# Substitutions in a minibinder against an N-acetyltransferase domain-containing protein

The target was an N-acetyltransferase domain-containing protein, possibly just one domain of it. Its site comprised two helical stretches and nearby loops, mixing hydrophobic, polar and charged side chains.

Target sequence: MFIIRPIENRDIDTVVELWEICNITRPWNHPETDIFRKMNQKDDLFLVAEKDSRVIASIMGGYDGHRGWIHYLAVQPEYQRLGIATALMQNIEKRLIAIGCPKVQLMVRPENTSVIQFYEELDFEEIESVCLGKRLIQD

Starting 78-residue minibinder: QLLRSSEGGEYELEARYRDDRGRERVLRLEINLAASDQNEILRQINAQAAEVPSESEQRRARRRFVIALLEAQEELAQ

This is the structural model for those sequences.
């Protein structure tokens, strides 16, 4: 039995460690900066899954007024394949719908075919677009 | 740890962590939540953490500072 709730300050150490274990972050990333900025949006879209008073999964959702976005979906390896990622996605989609978000998007590295299949089973489809980025603030 | 001035908004953030040799280290940074925007405070945190030579220590210190910053924000907002 696990519960899904917004992240709290006490979860930050565990969430950073979760992301490292899941190989989501790189040495040059500043995950604590991302966490800080997101928590300050106070939108209740940064969620954790808690089991036995331990955080075992995370999802970072966002709504920019046009599209919803998913980042940092992570589940502790020993808790994978138990429906936790699906439950997090369902929860975040409900929250996004409640604030008027009409469509949610995400990015997956093309070689992560199992991750792509997971999202396709949740009715996500490929968007034929080029993703371009530009750094605005040097951290 | 936080330090608050009589005028409010001033805080001393404390990053307490273990270095690569296992010794406890303490870094401190004074900030003003009322006078500075979030990006300026994050820049100050990054600069203070960069004072240590080890990338692993810098990451640990930065995490401690961010947690302290969030606690300071909660205290100010009450």
């Amino acid at each position: 039995m696990f519960i899904i709730r917004p992240i709290e300050n006490r979860d930050i150490d565990t969430v950073v460690e979760l992301w490292e274990i899941c190989n989501i972050t790189r040495p040059w990333n500043h995950p604590e900066t991302d966490i800080f900025r997101k928590m300050n949006q106070k939108d209740d879209l940064f969620l954790v899954a808690e089991k036995d008073s331990r955080v075992i999964a995370s999802i970072m959702g966002g709504y920019d007024g046009h599209r919803g976005w998913i980042h940092y979906l992570a589940v502790q390896p020993e808790y994978q394949r138990l429906g936790i990622a699906t439950a997090l996605m369902q929860n975040i989609e409900k929250r996004l719908i409640a604030i008027g978000c009409p469509k949610v998007q995400l990015m997956v590295r093309p070689e992560n075919t199992s991750v792509i299949q997971f999202y396709e089973e949740l009715d996500f489809e490929e968007i034929e677009s080029v993703c371009l980025g530009k750094r605005l603030i040097q951290d | 740890q936080l330090l608050r001035s009589s005028e409010g908004g001033e805080y001393e953030l404390e990053a307490r962590y273990r270095d690569d040799r296992g010794r406890e280290r303490v870094l401190r940074l004074e900030i003003n939540l009322a006078a500075s925007d979030q990006n300026e405070i994050l820049r100050q945190i990054n600069a203070q953490a960069a004072e240590v030579p080890s990338e692993s220590e810098q990451r640990r210190a930065r995490r401690r500072f961010v947690i302290a910053l969030l606690e300071a924000q909660e205290e100010l907002a009450q």

All structures and binding effects here were computed and would need experimental confirmation. Each variant was made by substituting binder residues in the best design so far.

## Gln38Pro

Gln38, in binder helix 1, packed against target Phe36 and Asn40 and hydrogen-bonded to the latter. The prediction for proline was essentially no change from the starting design, which was kept. Pro38 touched only target Phe36, suggesting that the hydrogen bond contributed little.

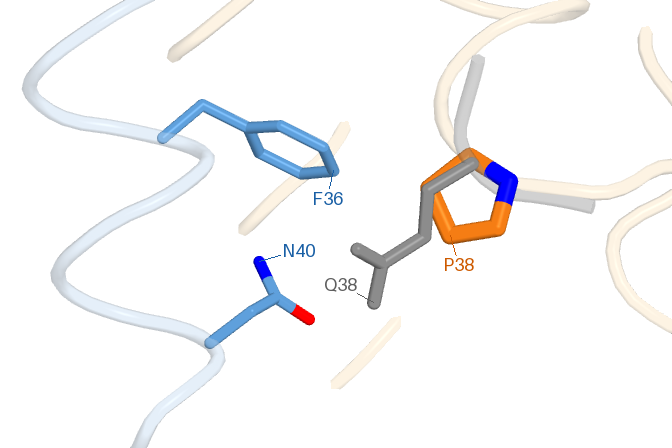
Gln38Pro, with the old side chain in gray, the new one in orange, and target Phe36 and Asn40 in blue. Only one of the repeated predictions is pictured each time, with dashes for its possible hydrogen bonds; only those that persist from model to model count as bonds in the text.

## Arg64Glu + Ile67Thr

In binder helix 2, Arg64 formed a salt bridge with target Asp13, and Ile67 rested on target Ile12. The pair was predicted to be highly detrimental to binding and was dropped. No reliable binding pose emerged. Glutamate may have repelled the aspartate, while threonine offered less hydrophobic surface.

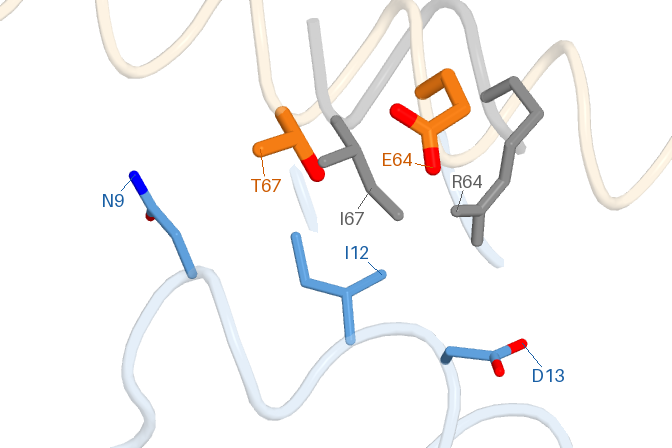
Arg64Glu + Ile67Thr beside target Asn9, Ile12 and Asp13.

## Val66Ile + Leu70Phe + Gln73Arg + Glu74Trp

Binder Val66, Leu70 and Gln73 surrounded target Phe36, and binder Glu74 hydrogen-bonded to target Asn9. This mutant was expected to bind far less avidly than the starting design. It could not be placed confidently, perhaps because four larger side chains crowded a close-fitting surface.

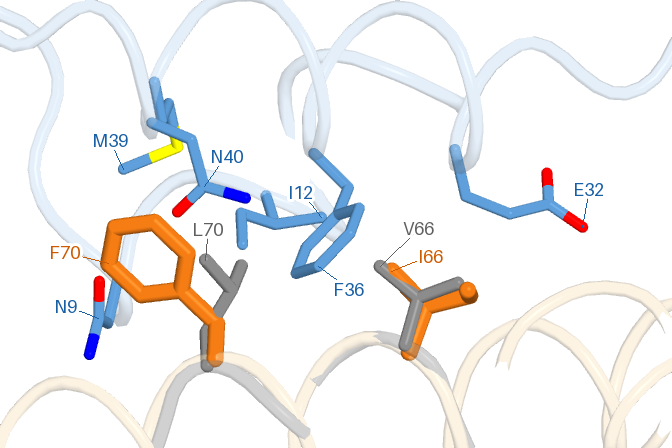
Val66Ile and Leu70Phe with target residues including Glu32, Phe36 and Met39.

## Asn39Asp + Arg59Gln + Arg64His + Glu71Met

Binder Asn39 hydrogen-bonded to target Arg37 and Arg64 paired with target Asp13, while binder Arg59 and Glu71 only grazed the site. Modelled binding was about level with the starting design, which stayed.

Asp39 formed a salt bridge with target Arg37, and Gln59 hydrogen-bonded to the target backbone at Arg26 and Asn29. His64 touched target Asp13 without a salt bridge, so gains and losses may have cancelled.

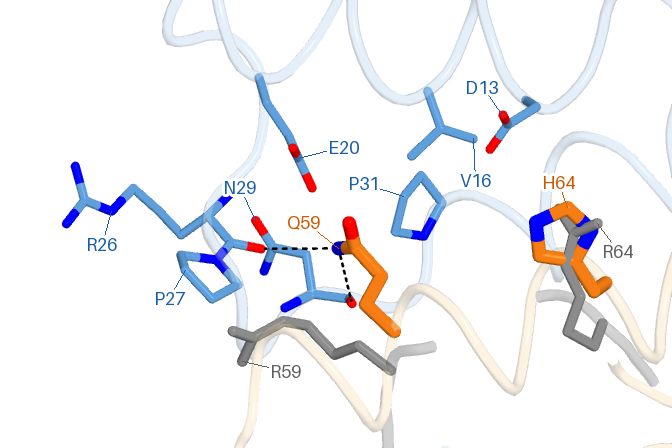
Arg59Gln and Arg64His with target residues including Asp13, Arg26, Asn29 and Pro31.

## Asn39Leu + Arg64Tyr + Leu69Trp + Gln73Ser

Binder Asn39, Arg64 and Gln73 made polar contacts with target Arg37, Asp13 and Asn40, respectively, and Leu69 lay against target Phe36. The set was computed to be very harmful to binding and was discarded. No dependable pose was found. Lost polar partners or the bulk of tryptophan could have been responsible.

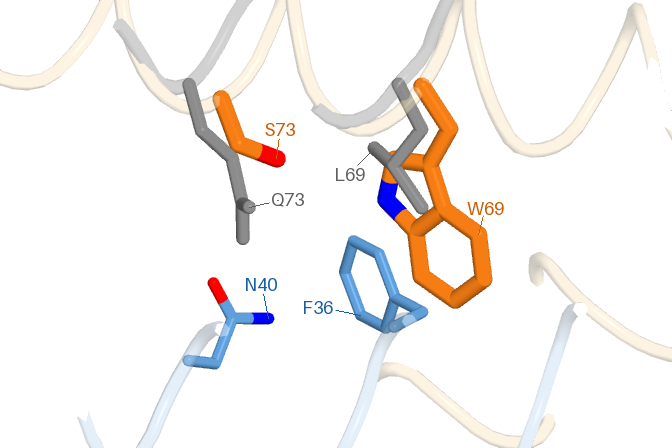
Leu69Trp and Gln73Ser near target Phe36 and Asn40.

## Leu70Phe + Glu71Gln

Binder Leu70 nestled among target Asn9, Phe36 and Met39, whereas Glu71 only brushed target Asn9. The variant was predicted to bind much more weakly than the starting design, and its placement was uncertain. Both variants containing Leu70Phe had now fared badly, hinting that a rigid ring fitted poorly there, although it was never tested alone.

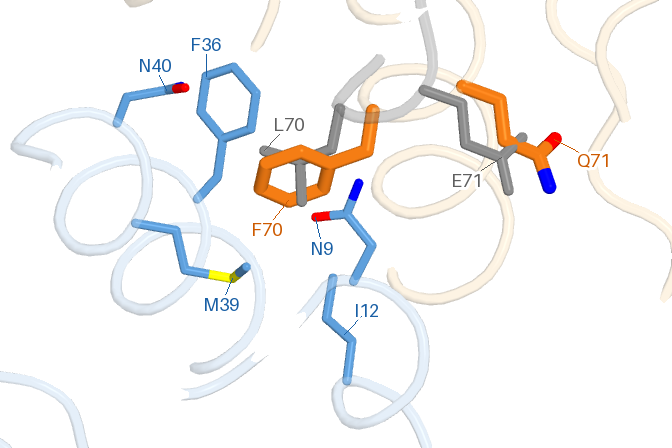
Leu70Phe + Glu71Gln with target residues including Asn9, Phe36 and Met39.

## Arg59Leu + Gln73Tyr

Binder Arg59 lightly touched target Pro27 and Glu32, while Gln73 packed against target Phe36 and hydrogen-bonded to target Asn40. The computed result was a regression from the starting design. No trustworthy pose remained, possibly because tyrosine could not reproduce the fit of glutamine's flexible amide.

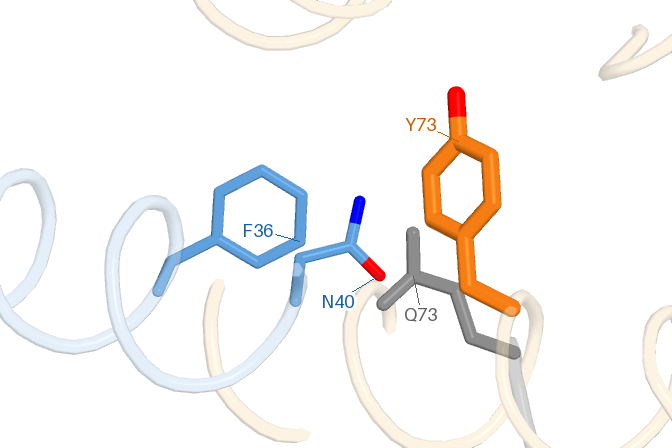
Gln73Tyr beside target Phe36 and Asn40.

## Arg59Phe + Arg62Leu

Binder Arg59 was peripheral, but Arg62 lay along target His30 and Glu32, forming a salt bridge with the latter. These substitutions were predicted to be strongly detrimental and were not kept. The complex could not be modelled with confidence. Removing the positive charge opposite the glutamate was a plausible cause.

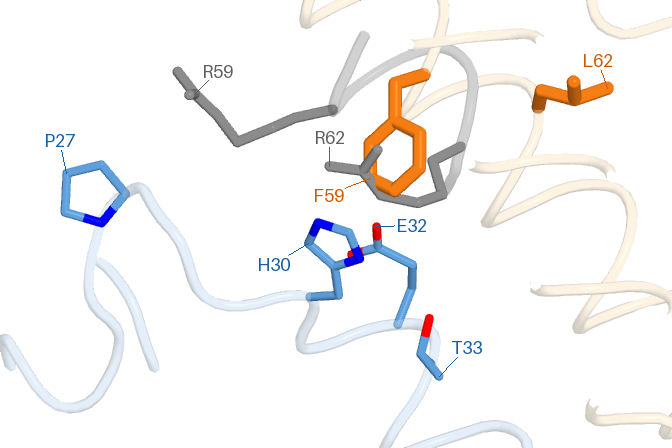
Arg59Phe + Arg62Leu laid onto the earlier design's pose, near target Pro27, His30, Glu32 and Thr33.

## Glu71Asp

Glu71, in binder helix 2, made only glancing contact with target Asn9. The mutant was expected to bind more avidly than the starting design and became the best design so far. Asp71 hydrogen-bonded to target Asn9. Since the charge was unchanged, the shorter side chain probably held its carboxylate in a better position to meet the amide.

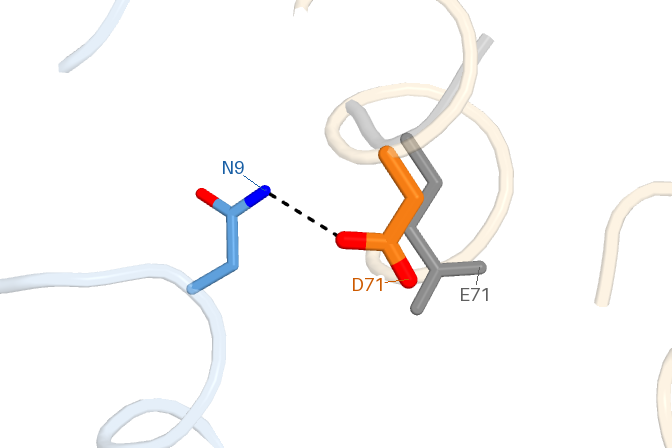
Glu71Asp beside target Asn9.

## Ser6Gly + Arg21Ala + Gln38Pro + Val52Ala

Binder loop residues Ser6, Arg21 and Val52 had no persistent target contacts, while Gln38 met target Phe36 and Asn40. The prediction was no real change from the Glu71Asp design, which was retained. The loop positions still made no lasting contact, and Pro38 kept only target Phe36, again apparently at little cost.

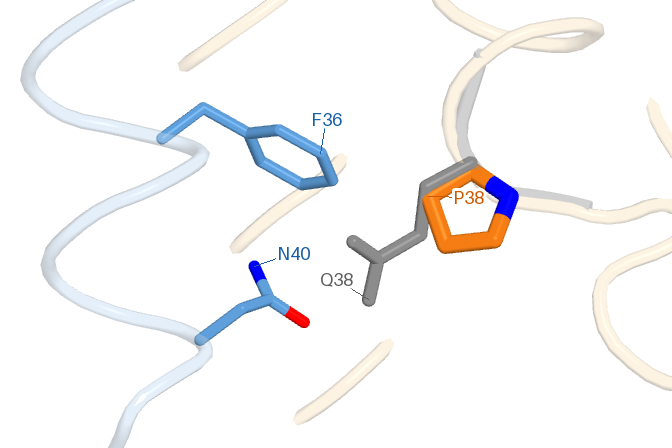
Gln38Pro near target Phe36 and Asn40.

## Gln38Pro on the Glu71Asp design

Here proline alone replaced binder Gln38, which touched target Phe36 and hydrogen-bonded to target Asn40. It was computed to be roughly neutral for binding and was not adopted. Only the aromatic contact remained, supporting the inference that this hydrogen bond was dispensable.

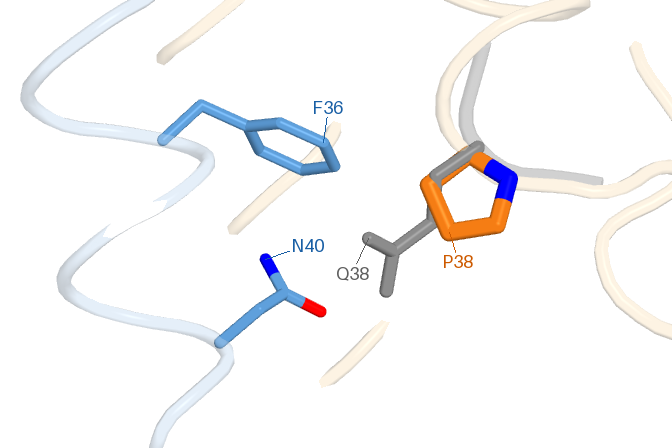
Gln38Pro with target Phe36 and Asn40.

## Gln48Ala + Leu69Ala

Gln48 in binder helix 1 had no stable target contact, and Leu69 in helix 2 leaned on target Phe36. The double mutant was predicted to bind more tightly than the best design so far, and both substitutions were carried forward.

Ala69 scarcely reached target Phe36, but binder Ile41 now packed against that ring and binder Leu42 gained target Thr33. Binder Gln38 and Asn39 lost their hydrogen bonds. A smaller residue at 69 may have let helix 1 settle differently, though the helix-favoring Ala48 could also have helped.

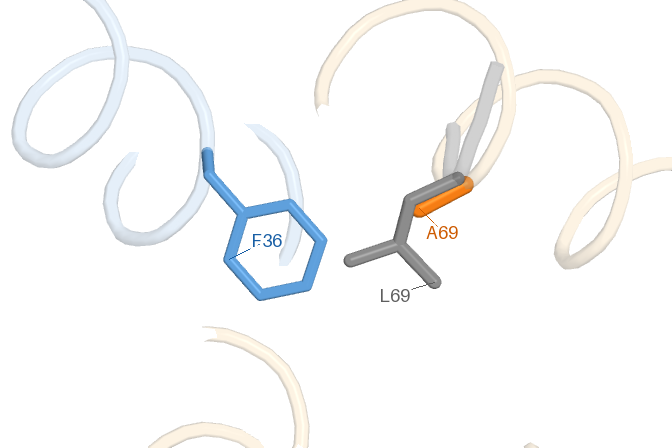
Leu69Ala beside target Phe36.

## Glu7Gly + Ala35Asn + Gln38Pro + Asn46Arg

Binder loop residues Glu7 and Ala35 made no consistent contact, Gln38 packed against target Phe36 and Asn40, and Asn46 skimmed target Asp139. The modelled outcome was an improvement on the best design so far, and all four were kept.

Pro38 preserved both contacts, and the loop positions gained none. Arg46 formed a salt bridge with target Asp139, despite lying near the positive target Arg37. Binder Asn39 regained its hydrogen bond to that arginine, and binder Ala69 settled against target Phe36. The new charge pair may have helped, but no substitution was isolated.

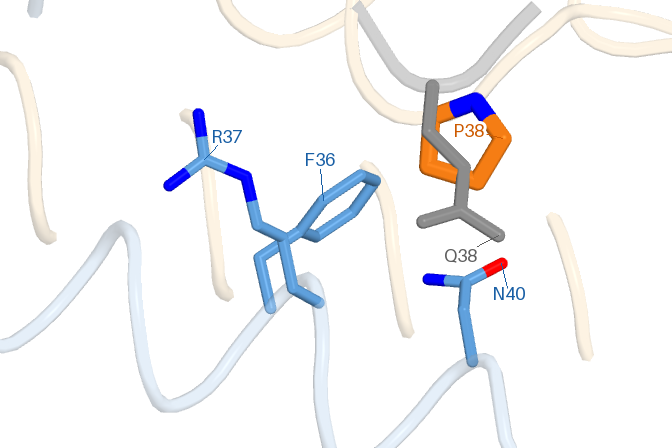
Gln38Pro with target Phe36, Arg37 and Asn40.

## Asn39Asp + Leu42Ser + Arg46Asn + Arg62Gln

Binder Asn39 hydrogen-bonded to target Arg37, and Leu42 covered target Thr33, Phe36 and Arg37. Binder Arg46 and Arg62 paired with target Asp139 and Glu32, respectively. The combination was predicted to be severely detrimental and was rejected.

Asp39 gained a salt bridge to target Arg37, but those at binder positions 46 and 62 disappeared, and Ser42 reached only target Thr33. Lost hydrophobic packing and charge pairing probably outweighed the gains.

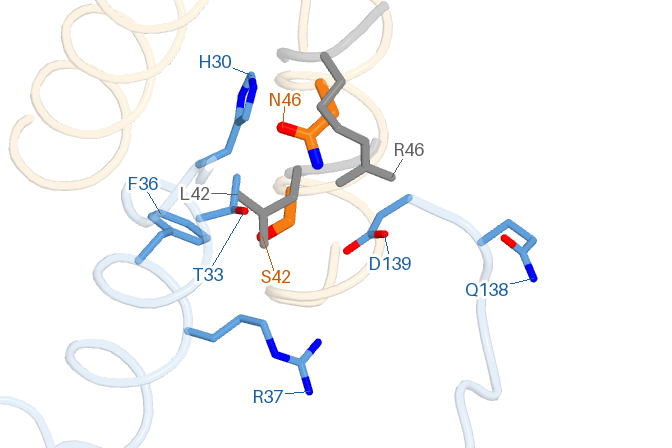
Leu42Ser and Arg46Asn with target residues including Thr33, Phe36, Arg37 and Asp139.

## Pro38Gly + Arg46Glu

Binder Pro38 sat against target Phe36 and Asn40, and Arg46 paired with target Asp139. This mutant was expected to bind less avidly than the best design so far, which stood. Gly38 hardly touched target Phe36, and Glu46 hydrogen-bonded to target His30 in place of the salt bridge. Glycine's flexibility and reduced packing, or an acid near target Asp139, could explain the decline.

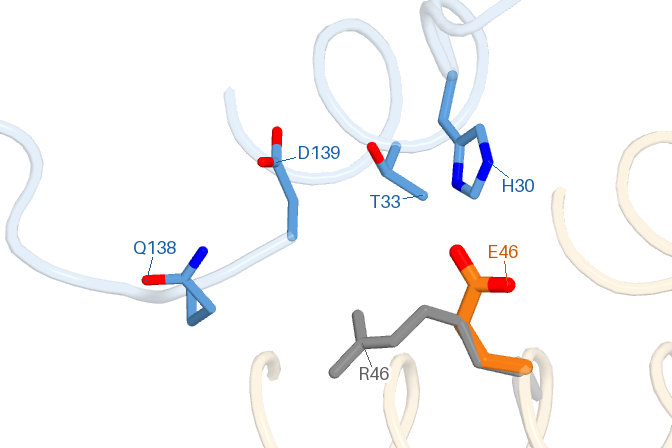
Arg46Glu near target His30, Thr33, Gln138 and Asp139.

## Pro38Arg + Leu42Ile + Arg46Tyr + Glu74Asp

Binder Pro38 and Leu42 both contacted target Phe36, Arg46 engaged target Asp139, and Glu74 hydrogen-bonded to target Asn9. The prediction was a large regression, so none was carried forward.

Arg38 and Ile42 kept their positions' packing partners, Tyr46 hydrogen-bonded to target His30, Glu32 and Thr33, and Asp74 added a salt bridge to target Lys42. The bridge to target Asp139 and some packing by binder Arg62 and Ala69 were lost, but the contacts did not readily explain so large a drop.

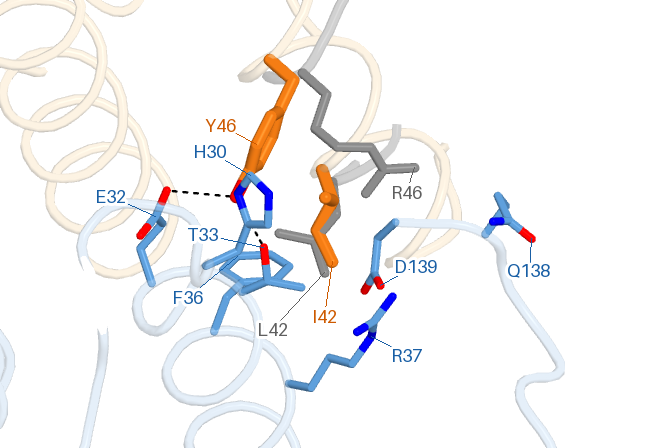
Leu42Ile and Arg46Tyr with target residues including His30, Thr33, Phe36 and Asp139.

## Arg46Ile + Arg63Lys

Binder Arg46 formed a salt bridge with target Asp139, while Arg63 formed one with target Asp13 and touched target Val16. The pair was computed to be about neutral for binding and was not adopted.

Lys63 preserved the salt bridge, whereas Ile46 had no lasting target contact. The bridge to target Asp139 therefore seemed nonessential, although new hydrogen bonds from binder Arg59 and the backbone of binder Leu70 may have compensated.

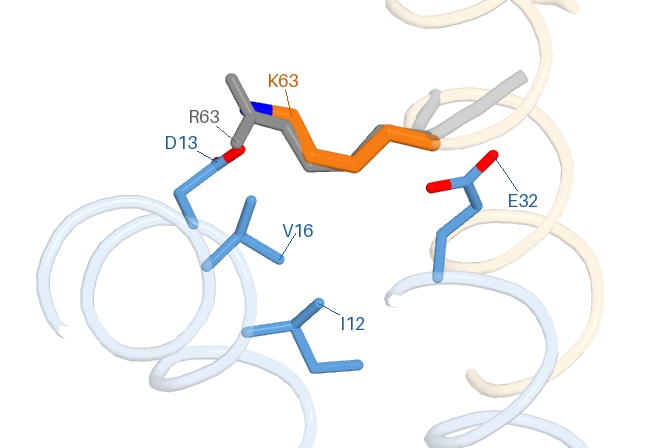
Arg63Lys near target Ile12, Asp13, Val16 and Glu32.

## Arg62Asn + Arg64Asn + Val66Tyr + Gln73Ile

Binder Arg62 and Arg64 paired with target Glu32 and Asp13, while binder Val66 and Gln73 flanked target Phe36. The variant was predicted to bind far more weakly than the best design so far and was set aside. It had no convincing pose, plausibly because it removed two positive charges and a hydrogen-bonding glutamine while putting a large ring in valine's place.

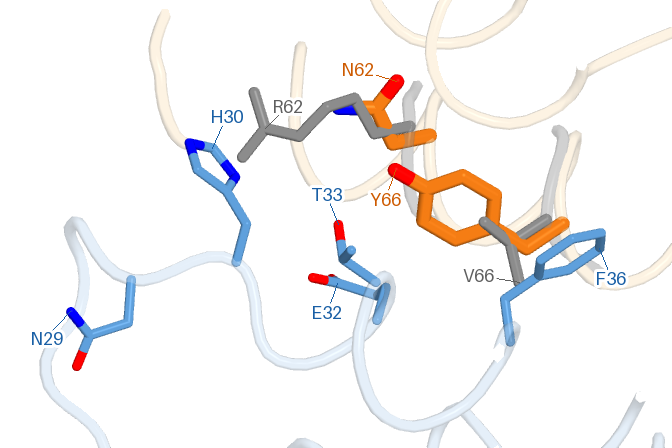
Arg62Asn and Val66Tyr with target residues including His30, Glu32 and Phe36.

## What the predictions favored

The overall best design carried Glu7Gly + Ala35Asn + Gln38Pro + Asn46Arg + Gln48Ala + Leu69Ala + Glu71Asp. Its predicted binding was far better than the starting design's, with a confidently modelled interface.

Final sequence: QLLRSSGGGEYELEARYRDDRGRERVLRLEINLANSDPNEILRQIRAAAAEVPSESEQRRARRRFVIAALDAQEELAQ

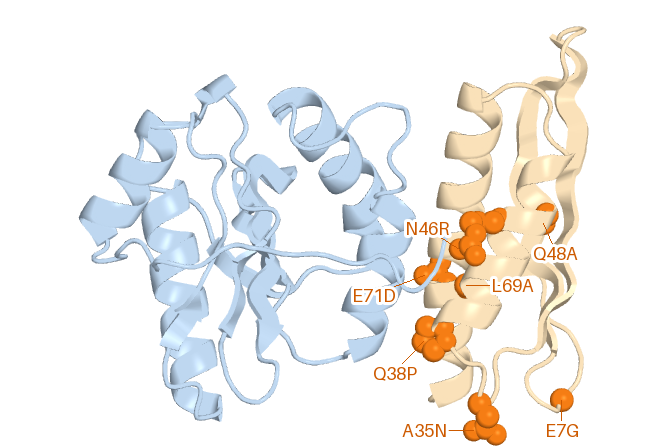
The final complex, with the target in pale blue, the binder in pale orange, and side chains that differ from the start as orange spheres.

The predictions favored modestly sized nonpolar side chains around target Phe36, supplied by binder Pro38, Ile41, Leu42, Val66, Ala69 and Leu70, with binder Ile67 covering target Ile12. Glutamine served about as well as proline at position 38.

Around that core, they favored positive charges at binder position 62 for target Glu32 and at 63 for target Asp13, where lysine appeared acceptable. Hydrogen bonds joined binder Asn39 to target Arg37, binder Gln73 to target Asn40, and binder Asp71 and Glu74 to target Asn9. Asp71 was the only gain traced to a single substitution, while the salt bridges from binder Arg46 and Arg64 looked replaceable.

The changes to avoid, all inferred from combined substitutions, were larger side chains at binder positions 66, 69 and 70, an acid facing target Asp13, and replacement of binder Leu42, Arg62 or Gln73.